# Reading a minibinder interface on an AMMECR1 domain-containing protein

The surface this binder covers on the AMMECR1 domain-containing protein from Oceanithermus is built from strands, helices and loops. It mixes hydrophobic side chains and exposed backbone with several arginines and a lysine. The binder has 63 residues, arranged as five strands and a helix.

Target sequence: MKEDLLNHEEKRALLDVAESAIENALNGGPLAPPPLADLPRRLAQPGASFVTLTQGGRLRGCIGSLEPQRPLAEDTHHNALAAAFRDPRFPPLSPSEWPGTEVEVSVLSPPKPLLYENLDDLLRKLAPGMGLVLEHPRGRATYLPQVWEQLPDPELFLTSLARKAGLSPAVYTDPATRLLHYTVDKFTHDDLT

Starting binder: MLREILRFENKEDPSDWLEFYEDDDGTIYVLDENGAVFKFKNLRAAREYFKEQLKNYKEVKVR

However plausible, the structures and binding effects described here are computed predictions, not measurements. Each mutant is made from, and compared with, the working design, meaning the best binder so far.

## Leu31→Gln

Q: What happens when Leu31, in the binder's third strand, becomes glutamine?

A: Predicted binding is improved, and Gln31 enters the working design. Both side chains rest against target Arg89, while binder Gln53 loses its contact with target Ala141. A polar amide may suit the arginine's surroundings, but the contacts do not clearly explain the gain.

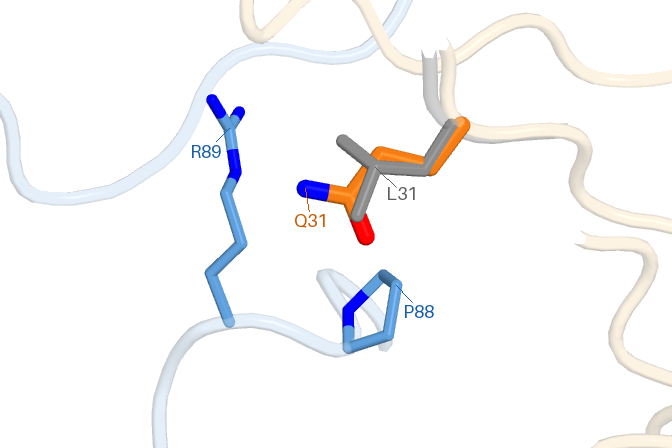
Leu31→Gln beside target Pro88 and Arg89, with the old side chain in gray, the new one in orange and target residues in blue. In every panel, a dashed line is a polar contact in that particular model; some don't hold up in repeat predictions, and the text doesn't count them.

## Glu59→Gln

Q: How does the binder fare with glutamine for Glu59, in its fifth strand?

A: Predicted binding is essentially unchanged, so Glu59 stays. Neither residue makes a lasting contact with the target, which probably explains why removing the charge matters little.

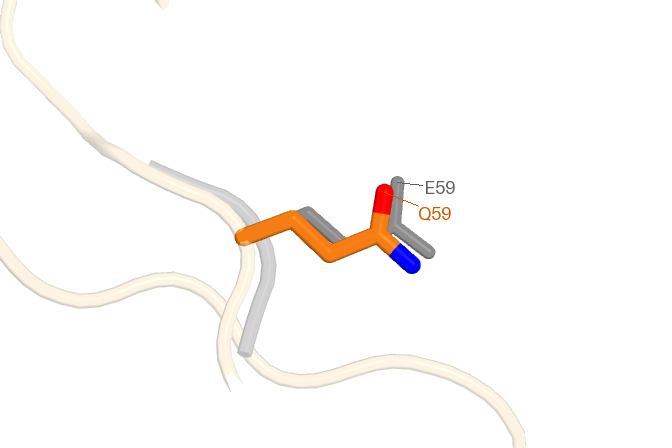
Glu59→Gln, with no target residue near enough to draw.

## Phe38→Asn

Q: What follows from replacing Phe38, in the fourth strand, with asparagine?

A: This mutation is expected to hurt. Phe38 nestles against target Phe50, Leu66 and Leu144, and the mutant cannot be placed reliably on the target. A small polar amide is probably a poor substitute for a ring among these hydrophobic groups.

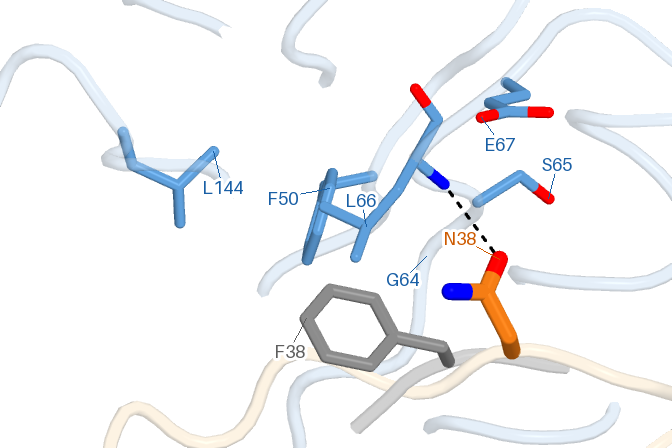
Phe38→Asn among target residues including Phe50, Leu66 and Leu144.

## Asp13→His

Q: What is the effect of histidine in place of the binder's loop residue Asp13?

A: Predicted affinity is far lower. Asp13 forms a salt bridge with target Arg163, whereas the mutant has no well-defined binding position. Histidine is mostly neutral, so the lost charge pairing is a likely cause.

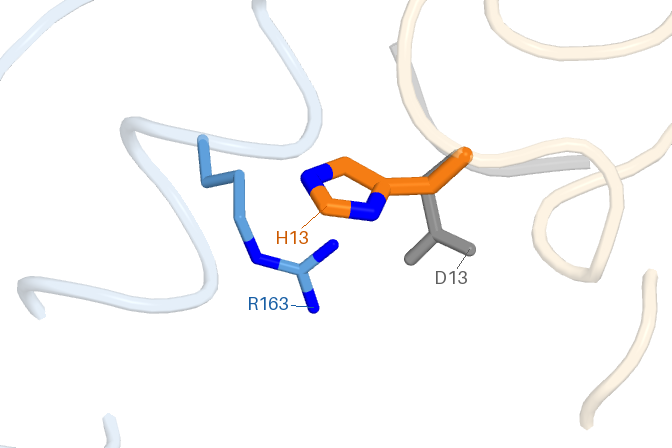
Asp13→His near target Arg163, with the mutant overlaid on the earlier design's pose.

## Val37→Trp + Gln53→Ser

Q: How does tryptophan at strand position 37 perform together with serine at helix position 53?

A: The pair comes out far behind in the prediction. Val37 fits against target Ile63 and Pro88 and shares a backbone hydrogen bond with target Gly64, while binder Gln53 touches target Arg140. No dependable complex emerges for the mutant. Tryptophan may crowd the strand pairing and serine may be too short, but their effects cannot be separated.

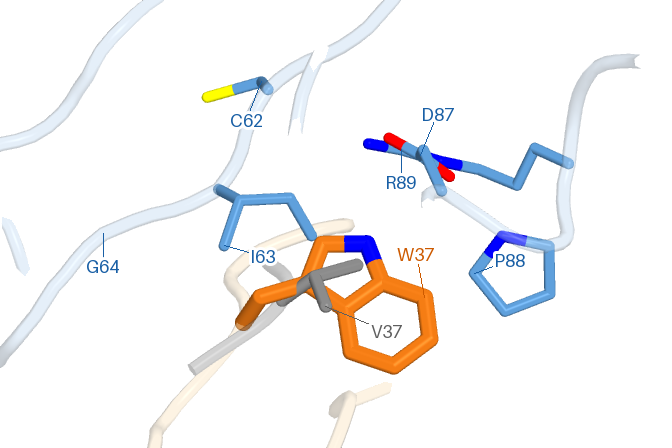
Val37→Trp with target residues including Ile63, Gly64 and Pro88.

## Asp13→Trp

Q: What does tryptophan do at loop position 13?

A: Predicted binding is greatly reduced. The salt bridge to target Arg163 is no longer possible, and the binder's placement becomes uncertain. Histidine and tryptophan both add bulk and remove the negative charge, so aspartate's size, its charge or both may matter.

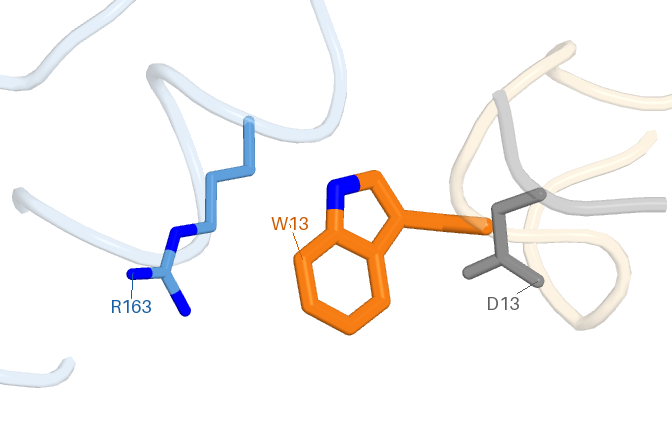
Asp13→Trp next to target Arg163.

## Phe38→Gln + Tyr49→Ser

Q: What happens when Phe38 becomes glutamine and Tyr49, in the helix, becomes serine?

A: Predicted affinity is lower. Both original rings lean on target Leu66, with Phe38 also reaching target Phe50 and Leu144, and Tyr49 reaching target Glu67. The mutant finds no convincing fit. Lost aromatic packing would agree with Phe38→Asn, though this pair does not reveal each mutation's share.

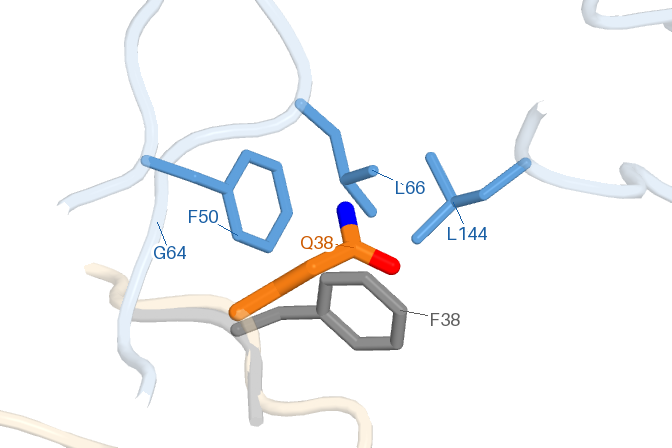
Phe38→Gln overlaid on the earlier design's pose, with target Phe50, Gly64, Leu66 and Leu144.

## Tyr49→Lys

Q: How does lysine compare with tyrosine at helix position 49?

A: Lysine comes out behind in the prediction. Tyr49 lies against target Leu66 and Glu67. Lysine could in principle pair with that glutamate, but no trustworthy arrangement is found. The site seems to prefer a broad ring to a flexible, charged chain.

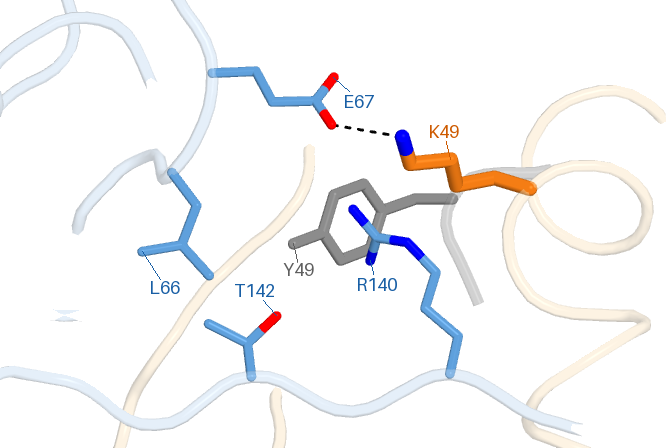
Tyr49→Lys with target Leu66, Glu67, Arg140 and Thr142.

## Glu52→Leu

Q: What results from exchanging Glu52, also in the helix, for leucine?

A: The exchange is expected to help, and Leu52 joins the working design. Both residues lie against target Arg140, and the glutamate shows no salt bridge to it. Leucine may suit the hydrocarbon portion of the arginine side chain.

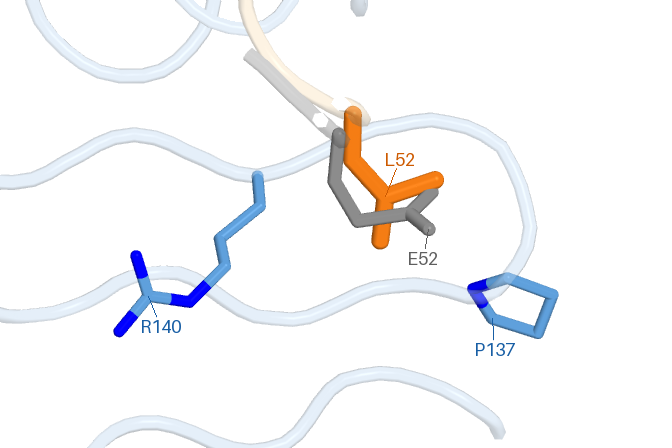
Glu52→Leu beside target Pro137 and Arg140.

## Asp16→Ile + Ala36→Gln

Q: How does the binder respond to isoleucine at loop position 16 plus glutamine at position 36, in the fourth strand?

A: Predicted affinity is higher, and both mutations are carried forward. Ile16 trades aspartate's salt bridge with target Lys164 for packing against target Arg163 and Lys164. Ala36 only grazes target Leu144 and Gln146, whereas Gln36 hydrogen-bonds to the backbone of target Thr142 and Leu144 and contacts the target's Tyr143, Leu144 and Val147.

The surroundings shift too. Binder Asp32 takes up a salt bridge with target Lys164, binder Asn10 bonds to the backbone of target Arg163, and binder Asn34 moves from target Val147 to Tyr143. Binder Val37 loses its backbone bond to target Gly64, and binder Phe38 loses touch with target Phe50. Glutamine's longer reach is an appealing explanation, but neither mutation is tested alone.

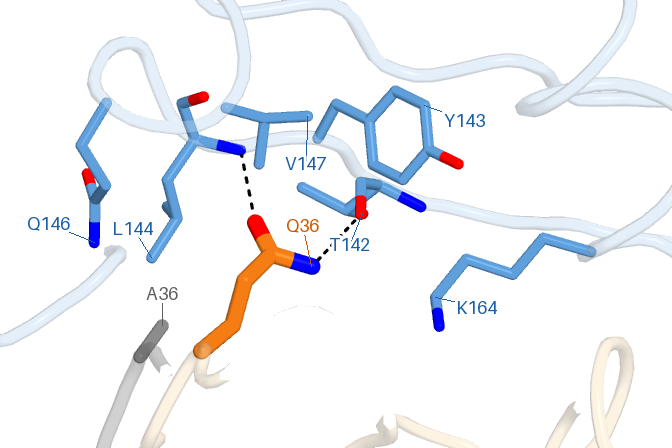
Ala36→Gln with target residues including Thr142, Tyr143, Leu144 and Val147.

## Tyr57→Arg

Q: What is the effect of arginine in place of Tyr57, in the fifth strand?

A: Predicted binding is sharply reduced. Tyr57 hydrogen-bonds to the backbone of target Lys164, while Arg57 holds no stable contact. Binder Phe38 gains a contact, but binder Asn10 and Asn34 lose hydrogen bonds and Gln53 loses packing. A positive charge may be unwelcome beside target Arg163 and Lys164.

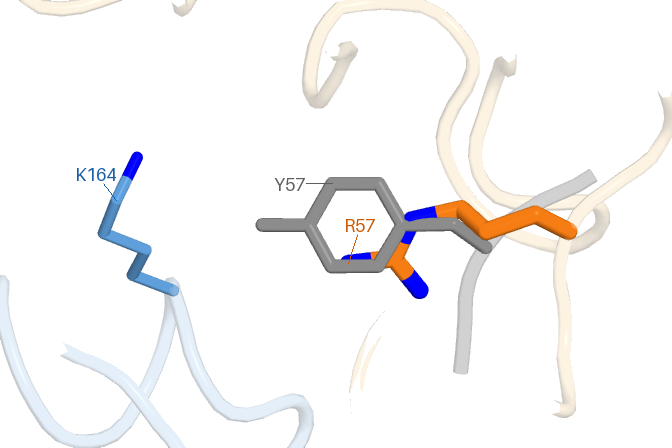
Tyr57→Arg near target Lys164.

## Ile5→Val

Q: What happens when Ile5, in the first strand, is shortened to valine?

A: The two designs are about level in the prediction, and Ile5 remains. Neither side chain steadily engages the target, and both are branched hydrophobic residues well suited to a strand.

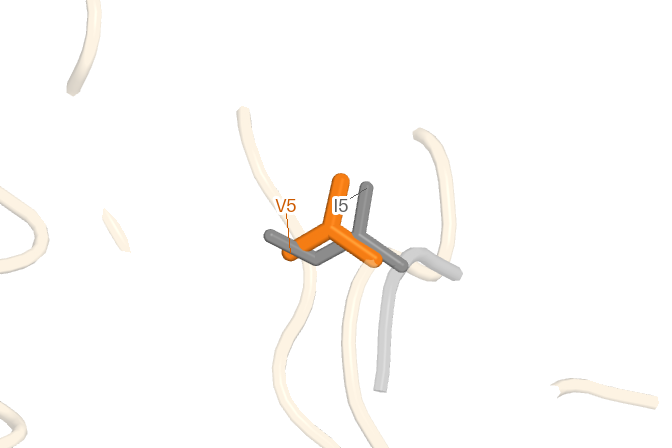
Ile5→Val, with no target residue within drawing range.

## Asn56→Asp

Q: How does aspartate compare with asparagine at helix position 56?

A: Aspartate is expected to hurt. Asn56 hydrogen-bonds to the backbone of target Arg138 and Ala165 and sits against target Gly166. Asp56 merely brushes these residues, and binder Asn10 loses its bond to target Arg163. Although similar in shape, aspartate lacks the amide that can donate hydrogen bonds to backbone carbonyls, which probably accounts for the difference.

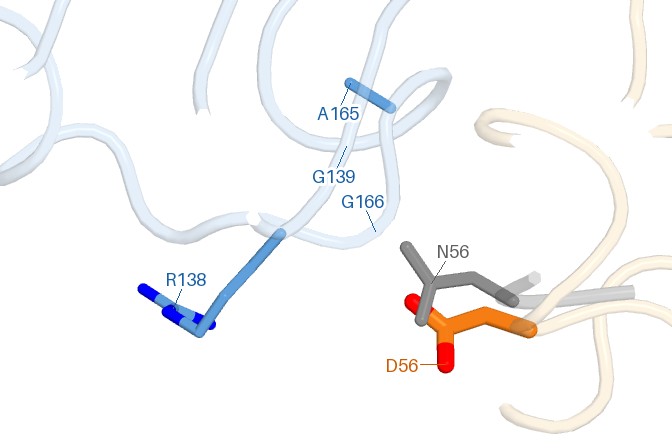
Asn56→Asp with target Arg138, Gly139, Ala165 and Gly166.

## Gln31→Leu

Q: What follows from returning position 31 to leucine?

A: Leucine comes out ahead in the prediction and rejoins the working design. It contacts target Arg89 just as glutamine does, while binder Tyr29 gains packing with target Pro88 and binder Phe38 with target Thr142. The opposite swap is favored before positions 16, 36 and 52 change, so the preference may depend on the rest of the binder.

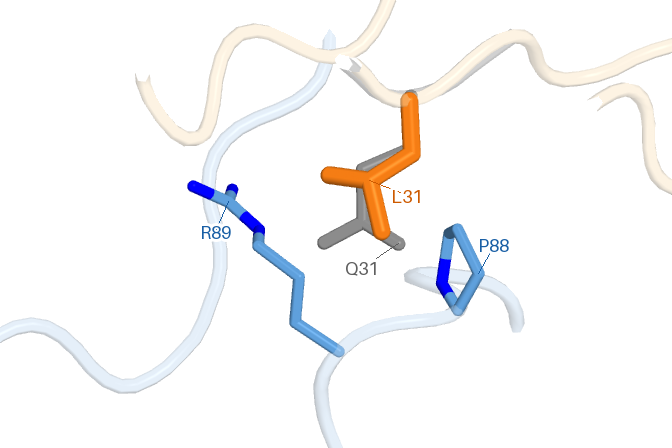
Gln31→Leu beside target Pro88 and Arg89.

## Ile16→Trp + Asp23→Gly

Q: How does tryptophan at position 16 perform with glycine at position 23, in the second strand?

A: Predicted affinity is much lower. Ile16 rests on target Arg163 and Lys164, and Asp23 forms a salt bridge with target Arg86. The mutant cannot be positioned with any certainty. Excess bulk, the lost charge pair or glycine's flexibility in a strand could each contribute.

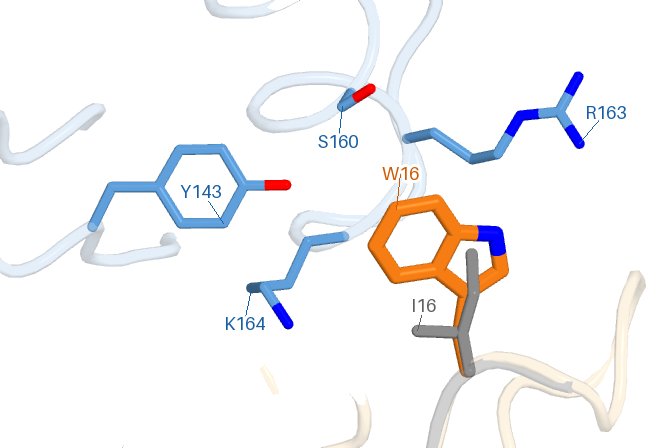
Ile16→Trp overlaid on the earlier design's pose, with target Tyr143, Ser160, Arg163 and Lys164.

## Leu52→Glu

Q: What follows from returning position 52 to glutamate?

A: Predicted binding is roughly unchanged, so the working design keeps Leu52. Either residue lies against target Arg140, and in the mutant binder Lys55 gains a hydrogen bond to the backbone of target Pro137. That bond may compensate, and leucine's earlier advantage appears to depend on context.

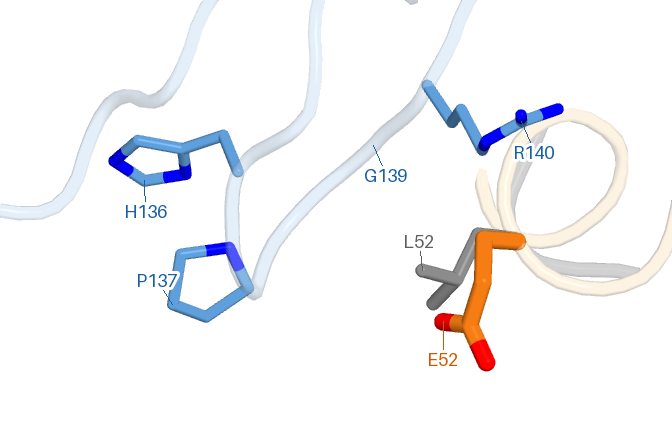
Leu52→Glu with target His136, Pro137, Gly139 and Arg140.

## Lys39→Trp + Gln53→Glu

Q: What happens with tryptophan at strand position 39 and glutamate at helix position 53?

A: Predicted binding is reduced. Lys39 touches target Ile63 and hydrogen-bonds to target Asn79, despite sitting near the like charge of target Arg70. Trp39 bonds to target Ser65 and Asn79 and leans on Arg70, but leaves Ile63. Glu53 keeps glutamine's contacts with target Arg140 and Ala141. Binder Asn34, Val37 and Phe38 each lose a contact, which may outweigh the local gains, though neither mutation can be blamed alone.

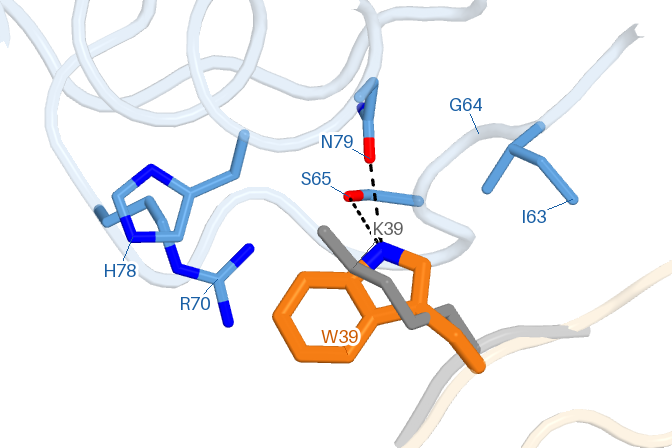
Lys39→Trp with target residues including Ile63, Ser65, Arg70 and Asn79.

## Asn56→Lys

Q: How does the binder fare with lysine at position 56?

A: This mutant falls behind in the prediction. Lys56 still hydrogen-bonds to the target's backbone, at Arg138 and Gly166 instead of Arg138 and Ala165, but it brings a positive charge close to target Arg138. Together with Asn56→Asp, this suggests that a compact, neutral amide fits better than either charge.

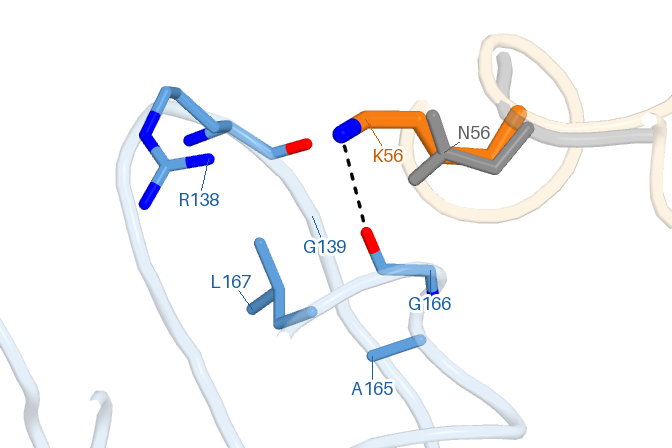
Asn56→Lys with target residues including Arg138, Ala165 and Gly166.

## The resulting design and what the target wants

The best design overall is the one produced by Gln31→Leu. It differs from the start by Asp16→Ile + Ala36→Gln + Glu52→Leu, its predicted affinity is far higher, and its interface is modelled with confidence.

Final binder: MLREILRFENKEDPSIWLEFYEDDDGTIYVLDENGQVFKFKNLRAAREYFKLQLKNYKEVKVR

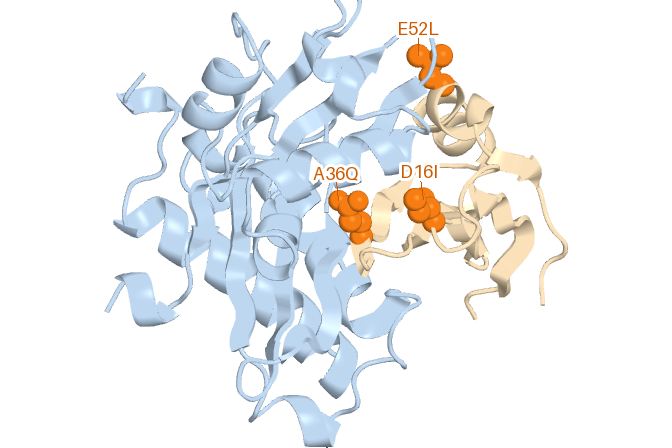
The whole final complex, with the target in pale blue, the binder in pale orange and side chains that differ from the start as orange spheres.

The predictions favor acidic binder residues facing the target's positive charges. Asp13 opposite target Arg163 has the clearest support, while Asp23 pairs with target Arg86, and Asp32 and Glu33 with target Lys164. They also favor aromatic rings at binder positions 38 and 49, around target Leu66, and neutral hydrogen-bonding side chains, Asn56 and Tyr57, that reach the target's backbone.

Binder Ile16 and Gln36 are favored as a pair, supplying hydrophobic packing and further bonds to the target's backbone. Preferences at positions 31 and 52 vary with context, and positions 5 and 59 tolerate the conservative changes tried.

The predictions argue against replacing the aromatic rings with polar or charged chains, putting a ring at position 13, or placing a charge at 56. Tryptophan at 16, 37 or 39 also warrants caution, although each appears only alongside a second mutation.